Student: A tyrosine on a loop of our target, a YdhG-like domain-containing protein, lies against two helices of a 65-residue minibinder.

The target sequence is: MSSTFLTVDEYIDSLSGKAKANATIVRKIIKESAPDAEEGIFYNMPGYKLNGPLVYFASYEKHIGFYPTPSGIETFKRELAIYKSAKGSVQFPLSKPMPLKLISKIVKFRVKDNLRLRVSPS

The starting binder is: VIKYSEFSDEELVEYIRRIAEEARREGMSLEEIEEFVGELRSQAEDIPEERYRAALEEVMRELRR

Backbone model:
Amino acid sequence: MSSTFLTVDEYIDSLSGKAKANATIVRKIIKESAPDAEEGIFYNMPGYKLNGPLVYFASYEKHIGFYPTPSGIETFKRELAIYKSAKGSVQFPLSKPMPLKLISKIVKFRVKDNLRLRVSPS
Amino acid sequence: VIKYSEFSDEELVEYIRRIAEEARREGMSLEEIEEFVGELRSQAEDIPEERYRAALEEVMRELRR
């Protein structure tokens, strides 16, 4: 059975090399962009909640998987076009620098989108 | 690091089952679960799509019973 983690600290401690360095800085930029978000392990990967699901990420052998949900992917489709992506996720290769400014923009968009959804009835 | 190539078929089904059950507890519909868990395959470069889909179908059958 694959490893199970209780915290993002444990998750990152299990990594090494480029994977650990990149996961560490992606974690840092997400926390800076969404300082009020709850950090934890969801769906066996690091994740963030702020008025519902916000973003997730995971470390794979040759890339960081980033899951900003479909709204995050669609909104930033042009800027993400150089990366391999799916409806709700995108791959950031470890062979390239992490696009920290883009990640920050996406996370901040997700924060605004989640907080807008708290609109009261009528 | 997630390495799906190291899973047996049974381990893959169990891995997917745990994620799907968590998604269910979080209020996702069965259609949303299938789409979300199916999208996680896009990150699994080291396993054939057919093998992942077979495991997901098994889990979805369990949830729909």

What holds them together?

Tutor: Every structure here, and every gain, loss or tie, is a computed estimate rather than a measurement. That tyrosine is the target's Tyr43, touched by the binder's Ile19 and Glu22 in helix 1 and Phe36 in helix 2. The binder's Glu26 and Glu35 form salt bridges with the target's Lys49 and Lys87, respectively. Each variant makes replacements in the incumbent, the best binder so far, and is compared with it.

Student: What does Glu35Val/Leu40Lys/Gln43Arg do in helix 2?

Tutor: It ranks far worse, with no reliable placement on the target. It removes the acid paired with the target's Lys87, a leucine against its Tyr67, and a glutamine hydrogen-bonded to its His63 and Ser89. The added positive charge may suit this lysine-bearing surface poorly, but the causes cannot be separated.

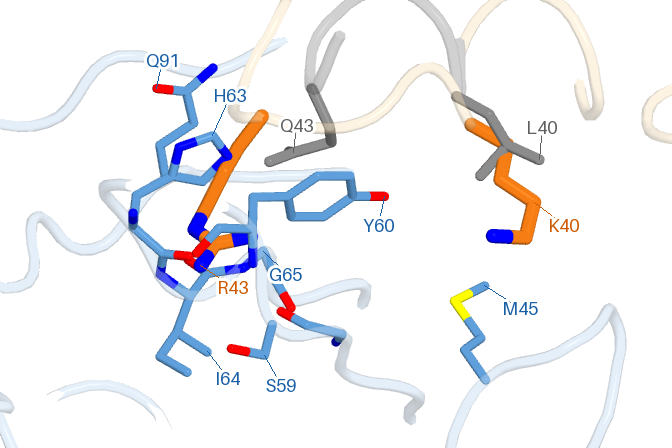
Gln43Arg and Leu40Lys, laid onto the earlier pose near target Met45, Tyr60 and His63, with old side chains gray, new ones orange and target residues blue. These views use one predicted model apiece and draw its polar contacts as dashes; the text goes by what most predictions agree on, which may be fewer bonds.

Student: And Glu14Ser/Ala23Leu/Leu40Arg?

Tutor: This is predicted to impair binding. Binder position 14 hardly touches the target either way, and Leu23 gains packing on the target's Tyr43. The binder's Arg40 trades leucine's contact with target Tyr67 for target Met45 and a hydrogen bond to the Tyr43 backbone. Burying a charge there may cost more than that bond repays.

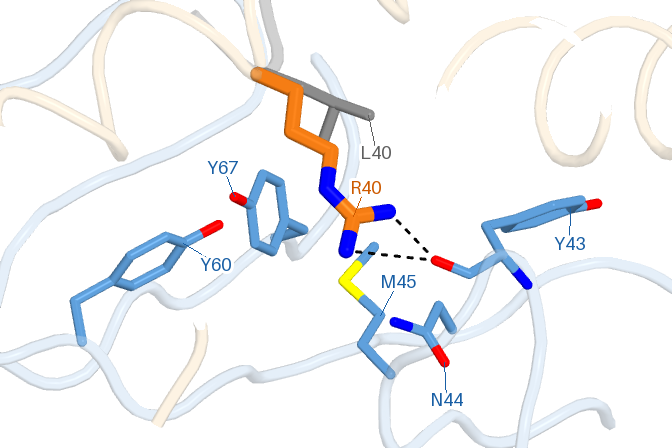
Leu40Arg beside target Tyr43, Met45 and Tyr67.

Student: How does Ile19Leu/Glu26Asp/Met28Lys fare?

Tutor: It ranks better and becomes the incumbent. The binder's Leu19 still rests on the target's Tyr43, while position 28, in a loop, still only grazes it. The shorter Asp26 keeps the salt bridge to target Lys49 and adds hydrogen bonds to Tyr43 and Tyr56. The pose shifts, bringing binder Leu40 against target Tyr43 and Met45. The aspartate's network is a plausible reason, though no replacement is isolated.

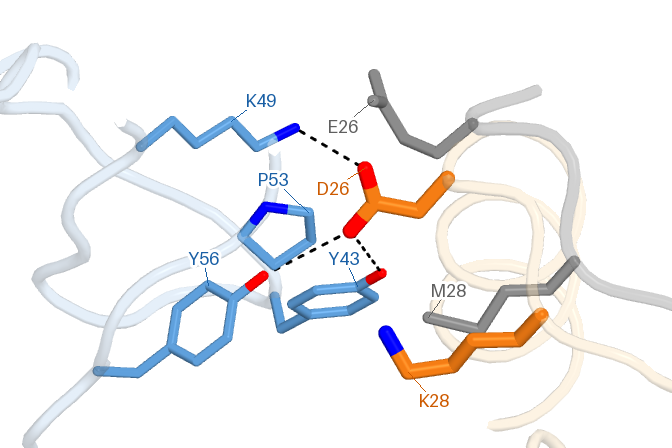
Glu26Asp and Met28Lys with target Tyr43, Lys49 and Tyr56.

Student: What about Glu39Gln/Ser42Asn/Gln43Lys?

Tutor: Expect a weaker binder. In helix 2, Glu39 hydrogen-bonds to the backbone of the target's Lys87, Gly88 and Ser89, and to the serine's side chain. Neutral glutamine keeps only part of that network. Binder Asn42 gains a bond to target Ser89, but Lys43 loses glutamine's bond to the target's Tyr43 backbone. Backbone NH groups generally welcome a carboxylate, so losing the charge may matter.

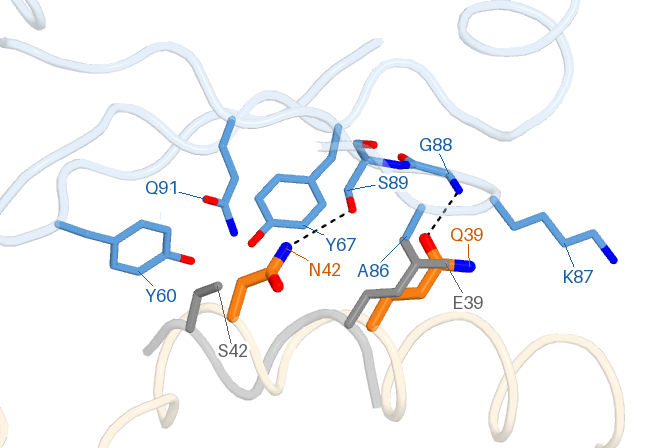
Glu39Gln and Ser42Asn near target Tyr60, Lys87, Gly88 and Ser89.

Student: What happens with Asp26Thr alone?

Tutor: It is predicted to bind worse. Threonine merely brushes the target's Tyr43, giving up the hydrogen bonds to Tyr43 and Tyr56 and the salt bridge to Lys49. A small neutral hydroxyl apparently cannot stand in for a carboxylate here.

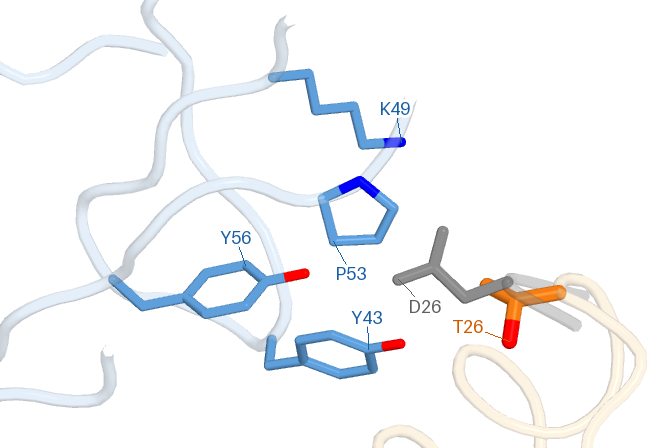
Asp26Thr with target Tyr43, Lys49 and Tyr56.

Student: And Ala23Thr, a turn earlier in helix 1?

Tutor: That ranks far worse. Alanine fits against the target's Tyr43, whereas threonine scarcely reaches it. The pose shifts, and binder Asp26 loses target Lys49 and Tyr56. I infer that the space is too tight for a larger, branched side chain, and that the disturbance spreads to its neighbors.

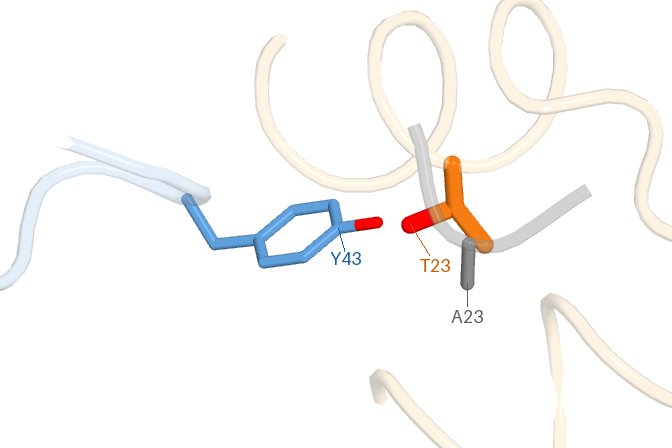
Ala23Thr beside target Tyr43.

Student: What does Gln43Val do?

Tutor: It is predicted to impair binding. Valine packs against the target's Tyr60, Tyr67 and Gln91, and its backbone bonds to His63. However, glutamine's bond to the target's Tyr43 backbone goes, as does binder Asp26's bond to target Tyr56. The extra packing seems not to compensate, and valine is also a poor helix former.

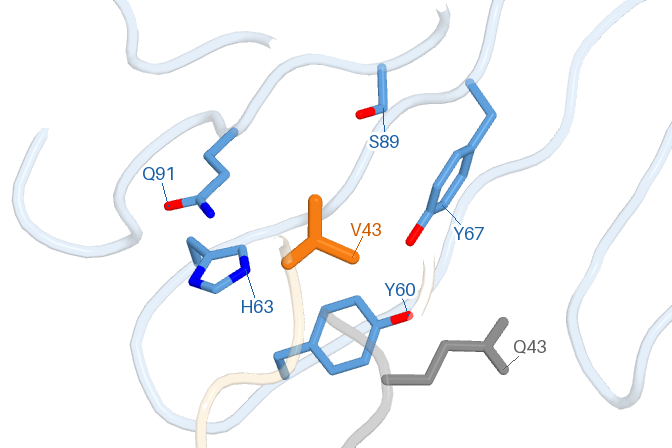
Gln43Val with target Tyr60, His63, Tyr67 and Gln91, the old binder laid onto the new pose.

Student: How about Ser42Pro?

Tutor: It is expected to be a stronger binder, and is carried forward. Proline touches the target's Tyr60, as serine does, and binder Glu39 gains a hydrogen bond from its own backbone to target Tyr67. Near the end of helix 2, proline's ring may fix a useful backbone shape while offering the tyrosine a nonpolar face.

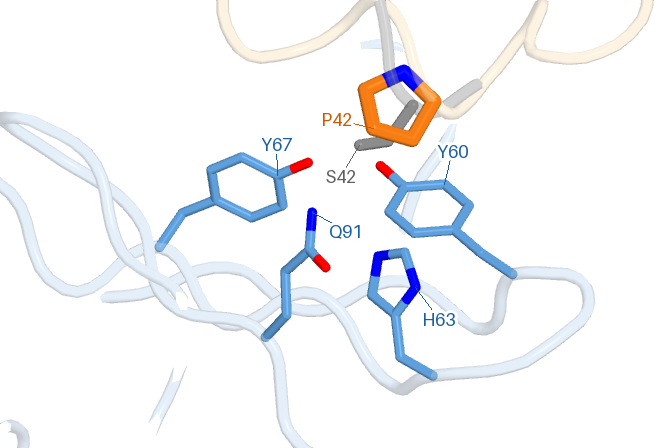
Ser42Pro near target Tyr60, His63, Tyr67 and Gln91.

Student: What comes of Arg18Phe/Glu35Asp/Leu40Phe?

Tutor: Predicted binding is much worse. Binder position 18 still touches the target's Met1, and Asp35 keeps the salt bridge to target Lys87 without glutamate's packing. Binder Phe40 retains target Met45 and Tyr67 but loses Tyr43. The pose shifts, separating binder Pro42 from target Tyr60. The rigid ring may fit less well than leucine, although it is not tested alone.

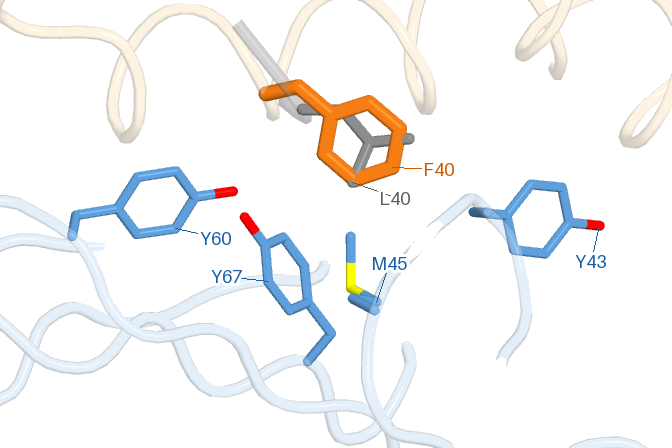
Leu40Phe among target Tyr43, Met45 and Tyr67.

Student: And Glu39Leu/Pro42Ile/Gln43Thr?

Tutor: This ranks far worse. Binder Leu39 touches the target's Ala86 and Lys87, but its side chain cannot hydrogen-bond to that loop. In a shifted pose, binder Ile42 finds the target's Ala86 and Gln91, and Thr43 bonds to its Tyr60 and Tyr67. These gains apparently do not offset the lost glutamate network and binder Leu40's departure from target Tyr43 and Met45.

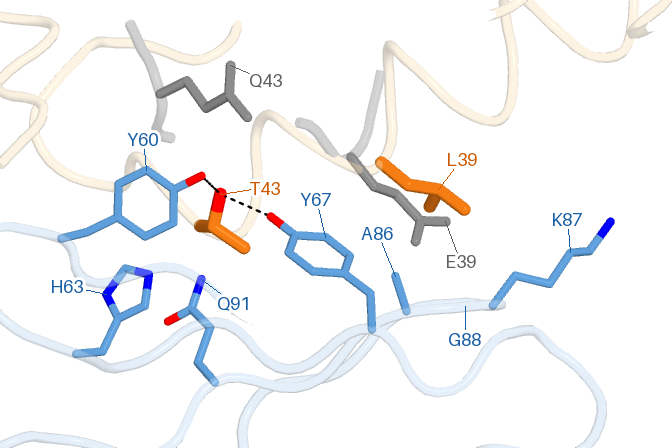
Glu39Leu and Gln43Thr near target Tyr60, Tyr67, Ala86 and Lys87.

Student: What about Glu35Leu/Glu39Leu/Glu45Met?

Tutor: It is expected to be a far weaker binder. Both leucines touch the target's Lys87, but the salt bridge and loop hydrogen bonds vanish, and the pose moves. Methionine at binder position 45, in a loop, removes a like-charge pairing with target Glu61 but makes no lasting contact. The Lys87 loop seems to need polar partners.

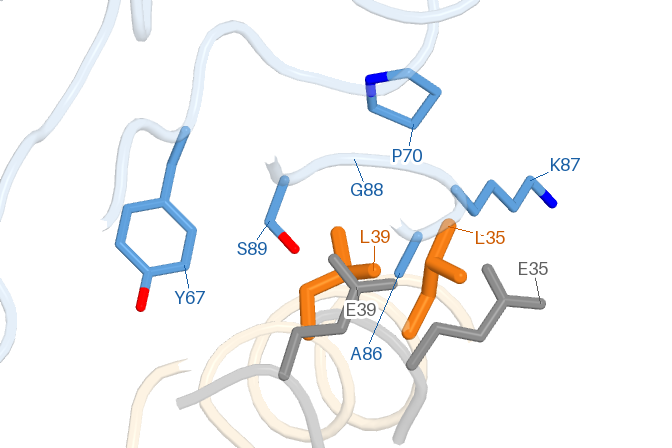
Glu39Leu and Glu35Leu with target Ala86, Lys87, Gly88 and Ser89.

Student: How does Glu22Lys/Phe36Trp turn out?

Tutor: It is predicted to impair binding greatly. Binder Trp36 adds the target's Met45 and Tyr67 to phenylalanine's contacts with Tyr43 and Tyr56. Binder Lys22 loses glutamate's bond to the target's Tyr43 backbone and puts positive charge near target Lys49, whose salt bridge with binder Asp26 disappears. Repulsion is plausible, but so is crowding by tryptophan.

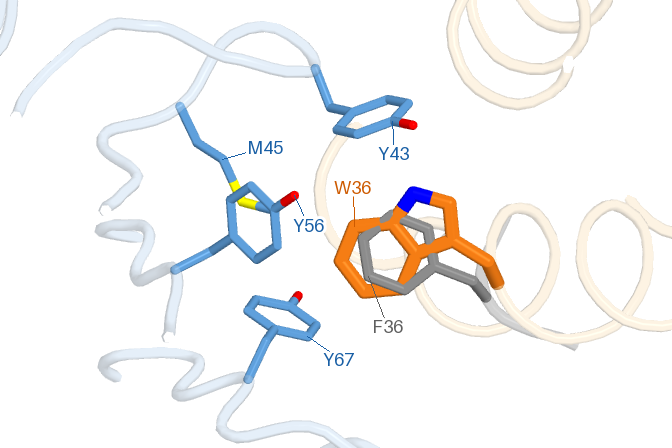
Phe36Trp among target Tyr43, Met45, Tyr56 and Tyr67.

Student: And Asp26Tyr/Lys28Met?

Tutor: It ranks far worse, and its position on the target is too uncertain to read contacts from. Binder Lys28 only grazes the target, so I suspect the loss of Asp26, which bonds to target Tyr43 and pairs with Lys49.

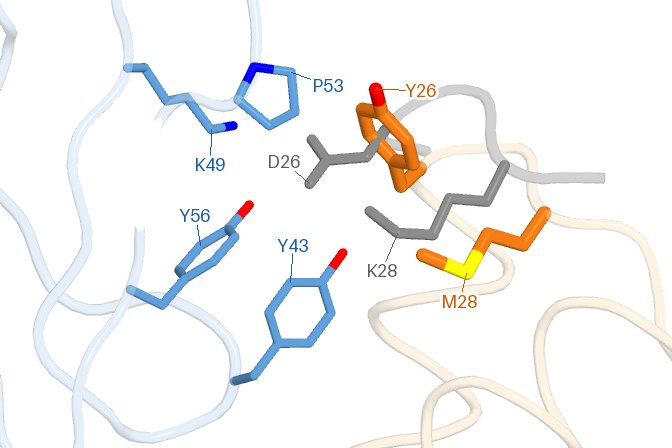
Asp26Tyr and Lys28Met with target Tyr43, Lys49, Pro53 and Tyr56.

Student: What does Ile2Asn do, near the binder's N-terminus?

Tutor: It is predicted to bind worse. Isoleucine touches the target's Ser2, while asparagine has no consistent partner. Farther away, binder Pro42 leaves target Tyr60, and binder Gln43 switches from the target's Tyr43 backbone to His63. The local contacts do not explain that rearrangement.

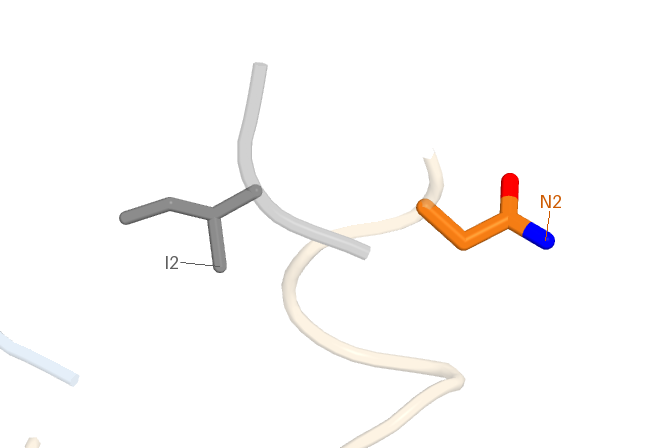
Ile2Asn, with the old binder laid onto the new pose and no target residue near enough to draw.

Student: What about Leu19Lys/Glu35Gly/Phe36His?

Tutor: This ranks far worse. The binder adopts a different pose, in which none of the new residues holds a stable target contact. Binder Leu19 and Phe36 no longer provide nonpolar cover for the target's Tyr43, and the salt bridge to its Lys87 is gone. Glycine may also loosen helix 2.

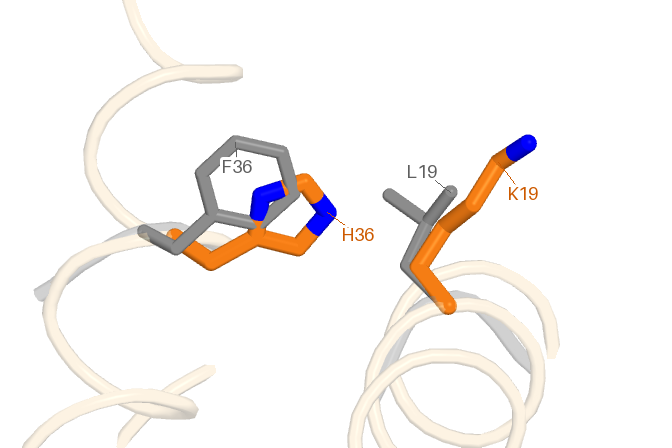
Phe36His and Leu19Lys, with the old binder laid onto the new pose and no target residue near enough to draw.

Student: And Ile2Val/Ala23Ile/Pro42Lys?

Tutor: Expect a much weaker binder. Binder Val2 only skims the target's Ser2, and Lys42 gives up proline's contact with target Tyr60. Binder Ile23 still touches target Tyr43, but the pose shifts, taking binder Phe36 off target Tyr56. That fits a shortage of room at position 23 without proving it.

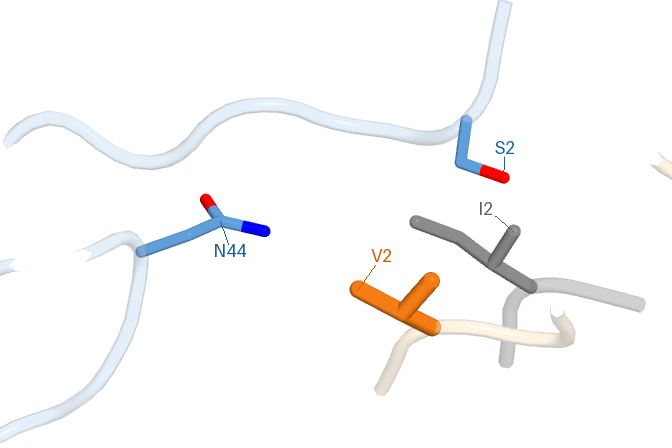
Ile2Val near target Ser2 and Asn44, the old binder laid onto the new pose.

Student: How does Ser5Gly/Ile47Val fare?

Tutor: It is predicted to improve binding and becomes the incumbent. Both positions lie in binder loops, with no persistent target contact before or after. The contacts therefore do not explain the gain, which might come from the binder's own shape or flexibility.

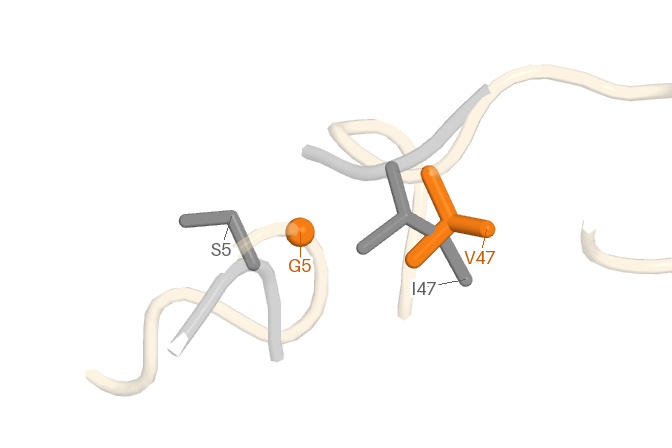
Ser5Gly and Ile47Val, with no target residue near enough to draw.

Student: What happens with Glu35Asp/Gln43Gly/Glu57Ala?

Tutor: It ranks far worse. Binder Asp35 again keeps the salt bridge to target Lys87 but loses the packing, and position 57, in helix 3, stays off the interface. Binder Gly43 abandons the target's Tyr60 and Tyr43 backbone, and neighboring Pro42 loses Tyr60 too. Glycine probably leaves a gap and weakens the end of the helix.

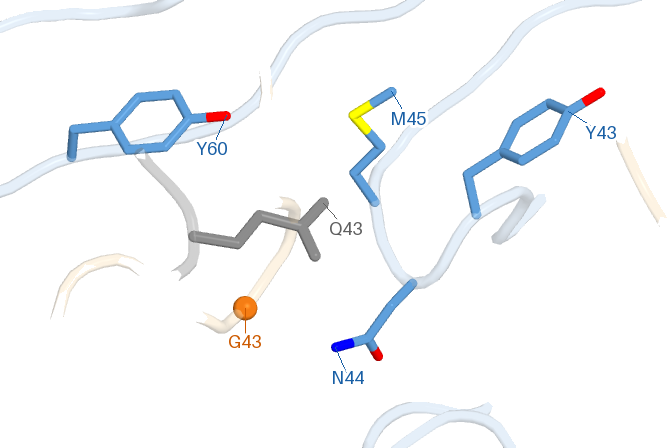
Gln43Gly near target Tyr43, Asn44, Met45 and Tyr60.

Student: And Asp26Tyr/Lys28Met on this incumbent?

Tutor: Once again it is predicted to bind far worse. Binder Tyr26 leans on the target's Lys49 without aspartate's salt bridge or its bonds to Tyr43 and Tyr56, while Met28 stays marginal. The pose shifts, and binder Glu39 loses its bond to the target's Ser89 backbone. Together with Asp26Thr, this suggests that the carboxylate matters.

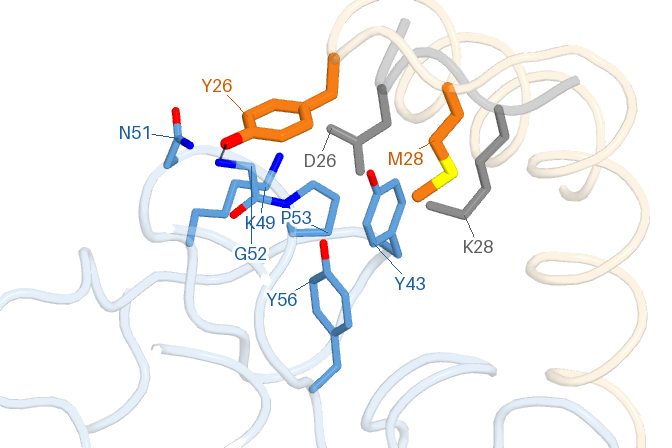
Asp26Tyr and Lys28Met near target Tyr43, Lys49, Pro53 and Tyr56.

Student: Which design comes out on top overall?

Tutor: The one carrying Ser5Gly/Ile19Leu/Glu26Asp/Met28Lys/Ser42Pro/Ile47Val. It ranks far better than the start, and its interface is predicted with confidence.

Its sequence is: VIKYGEFSDEELVEYIRRLAEEARRDGKSLEEIEEFVGELRPQAEDVPEERYRAALEEVMRELRR

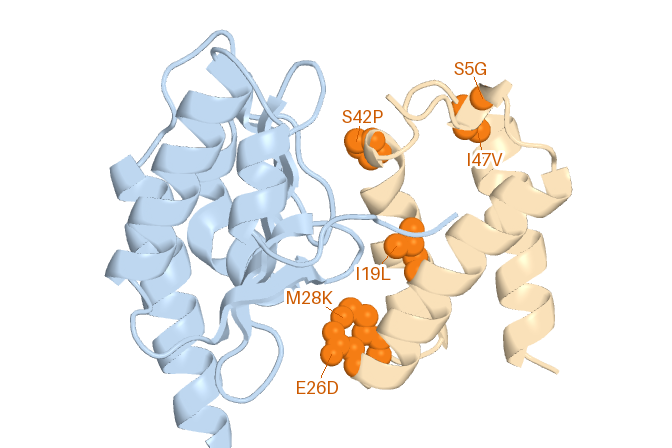
The whole final complex, with the target pale blue, the binder pale orange and side chains that differ from the start as orange spheres.

Student: So what does this target want from a binder?

Tutor: The predictions favor a snug nonpolar cradle for the target's Tyr43, made of binder Leu19, a small Ala23, Phe36 and Leu40. The last two also cover the target's Tyr67.

Around that cradle they favor acids. Binder Glu22 bonds to the target's Tyr43 backbone, and Asp26 links its Tyr43, Lys49 and Tyr56. Binder Glu35 pairs with target Lys87, while Glu39 grips the backbone from Lys87 to Ser89. At the end of helix 2, they favor Pro42 against the target's Tyr60, and Gln43, which also reaches the target's Tyr43 backbone.

They disfavor neutralizing those acids, putting positive charge near the target's Lys49, enlarging binder position 23, and placing charged or bulkier residues in the cradle. The single replacements give the firmest evidence, at binder positions 2, 23, 26, 42 and 43, and the rest is inferred from combinations. Throughout, new contacts seldom make up for disturbing the fit around the target's Tyr43.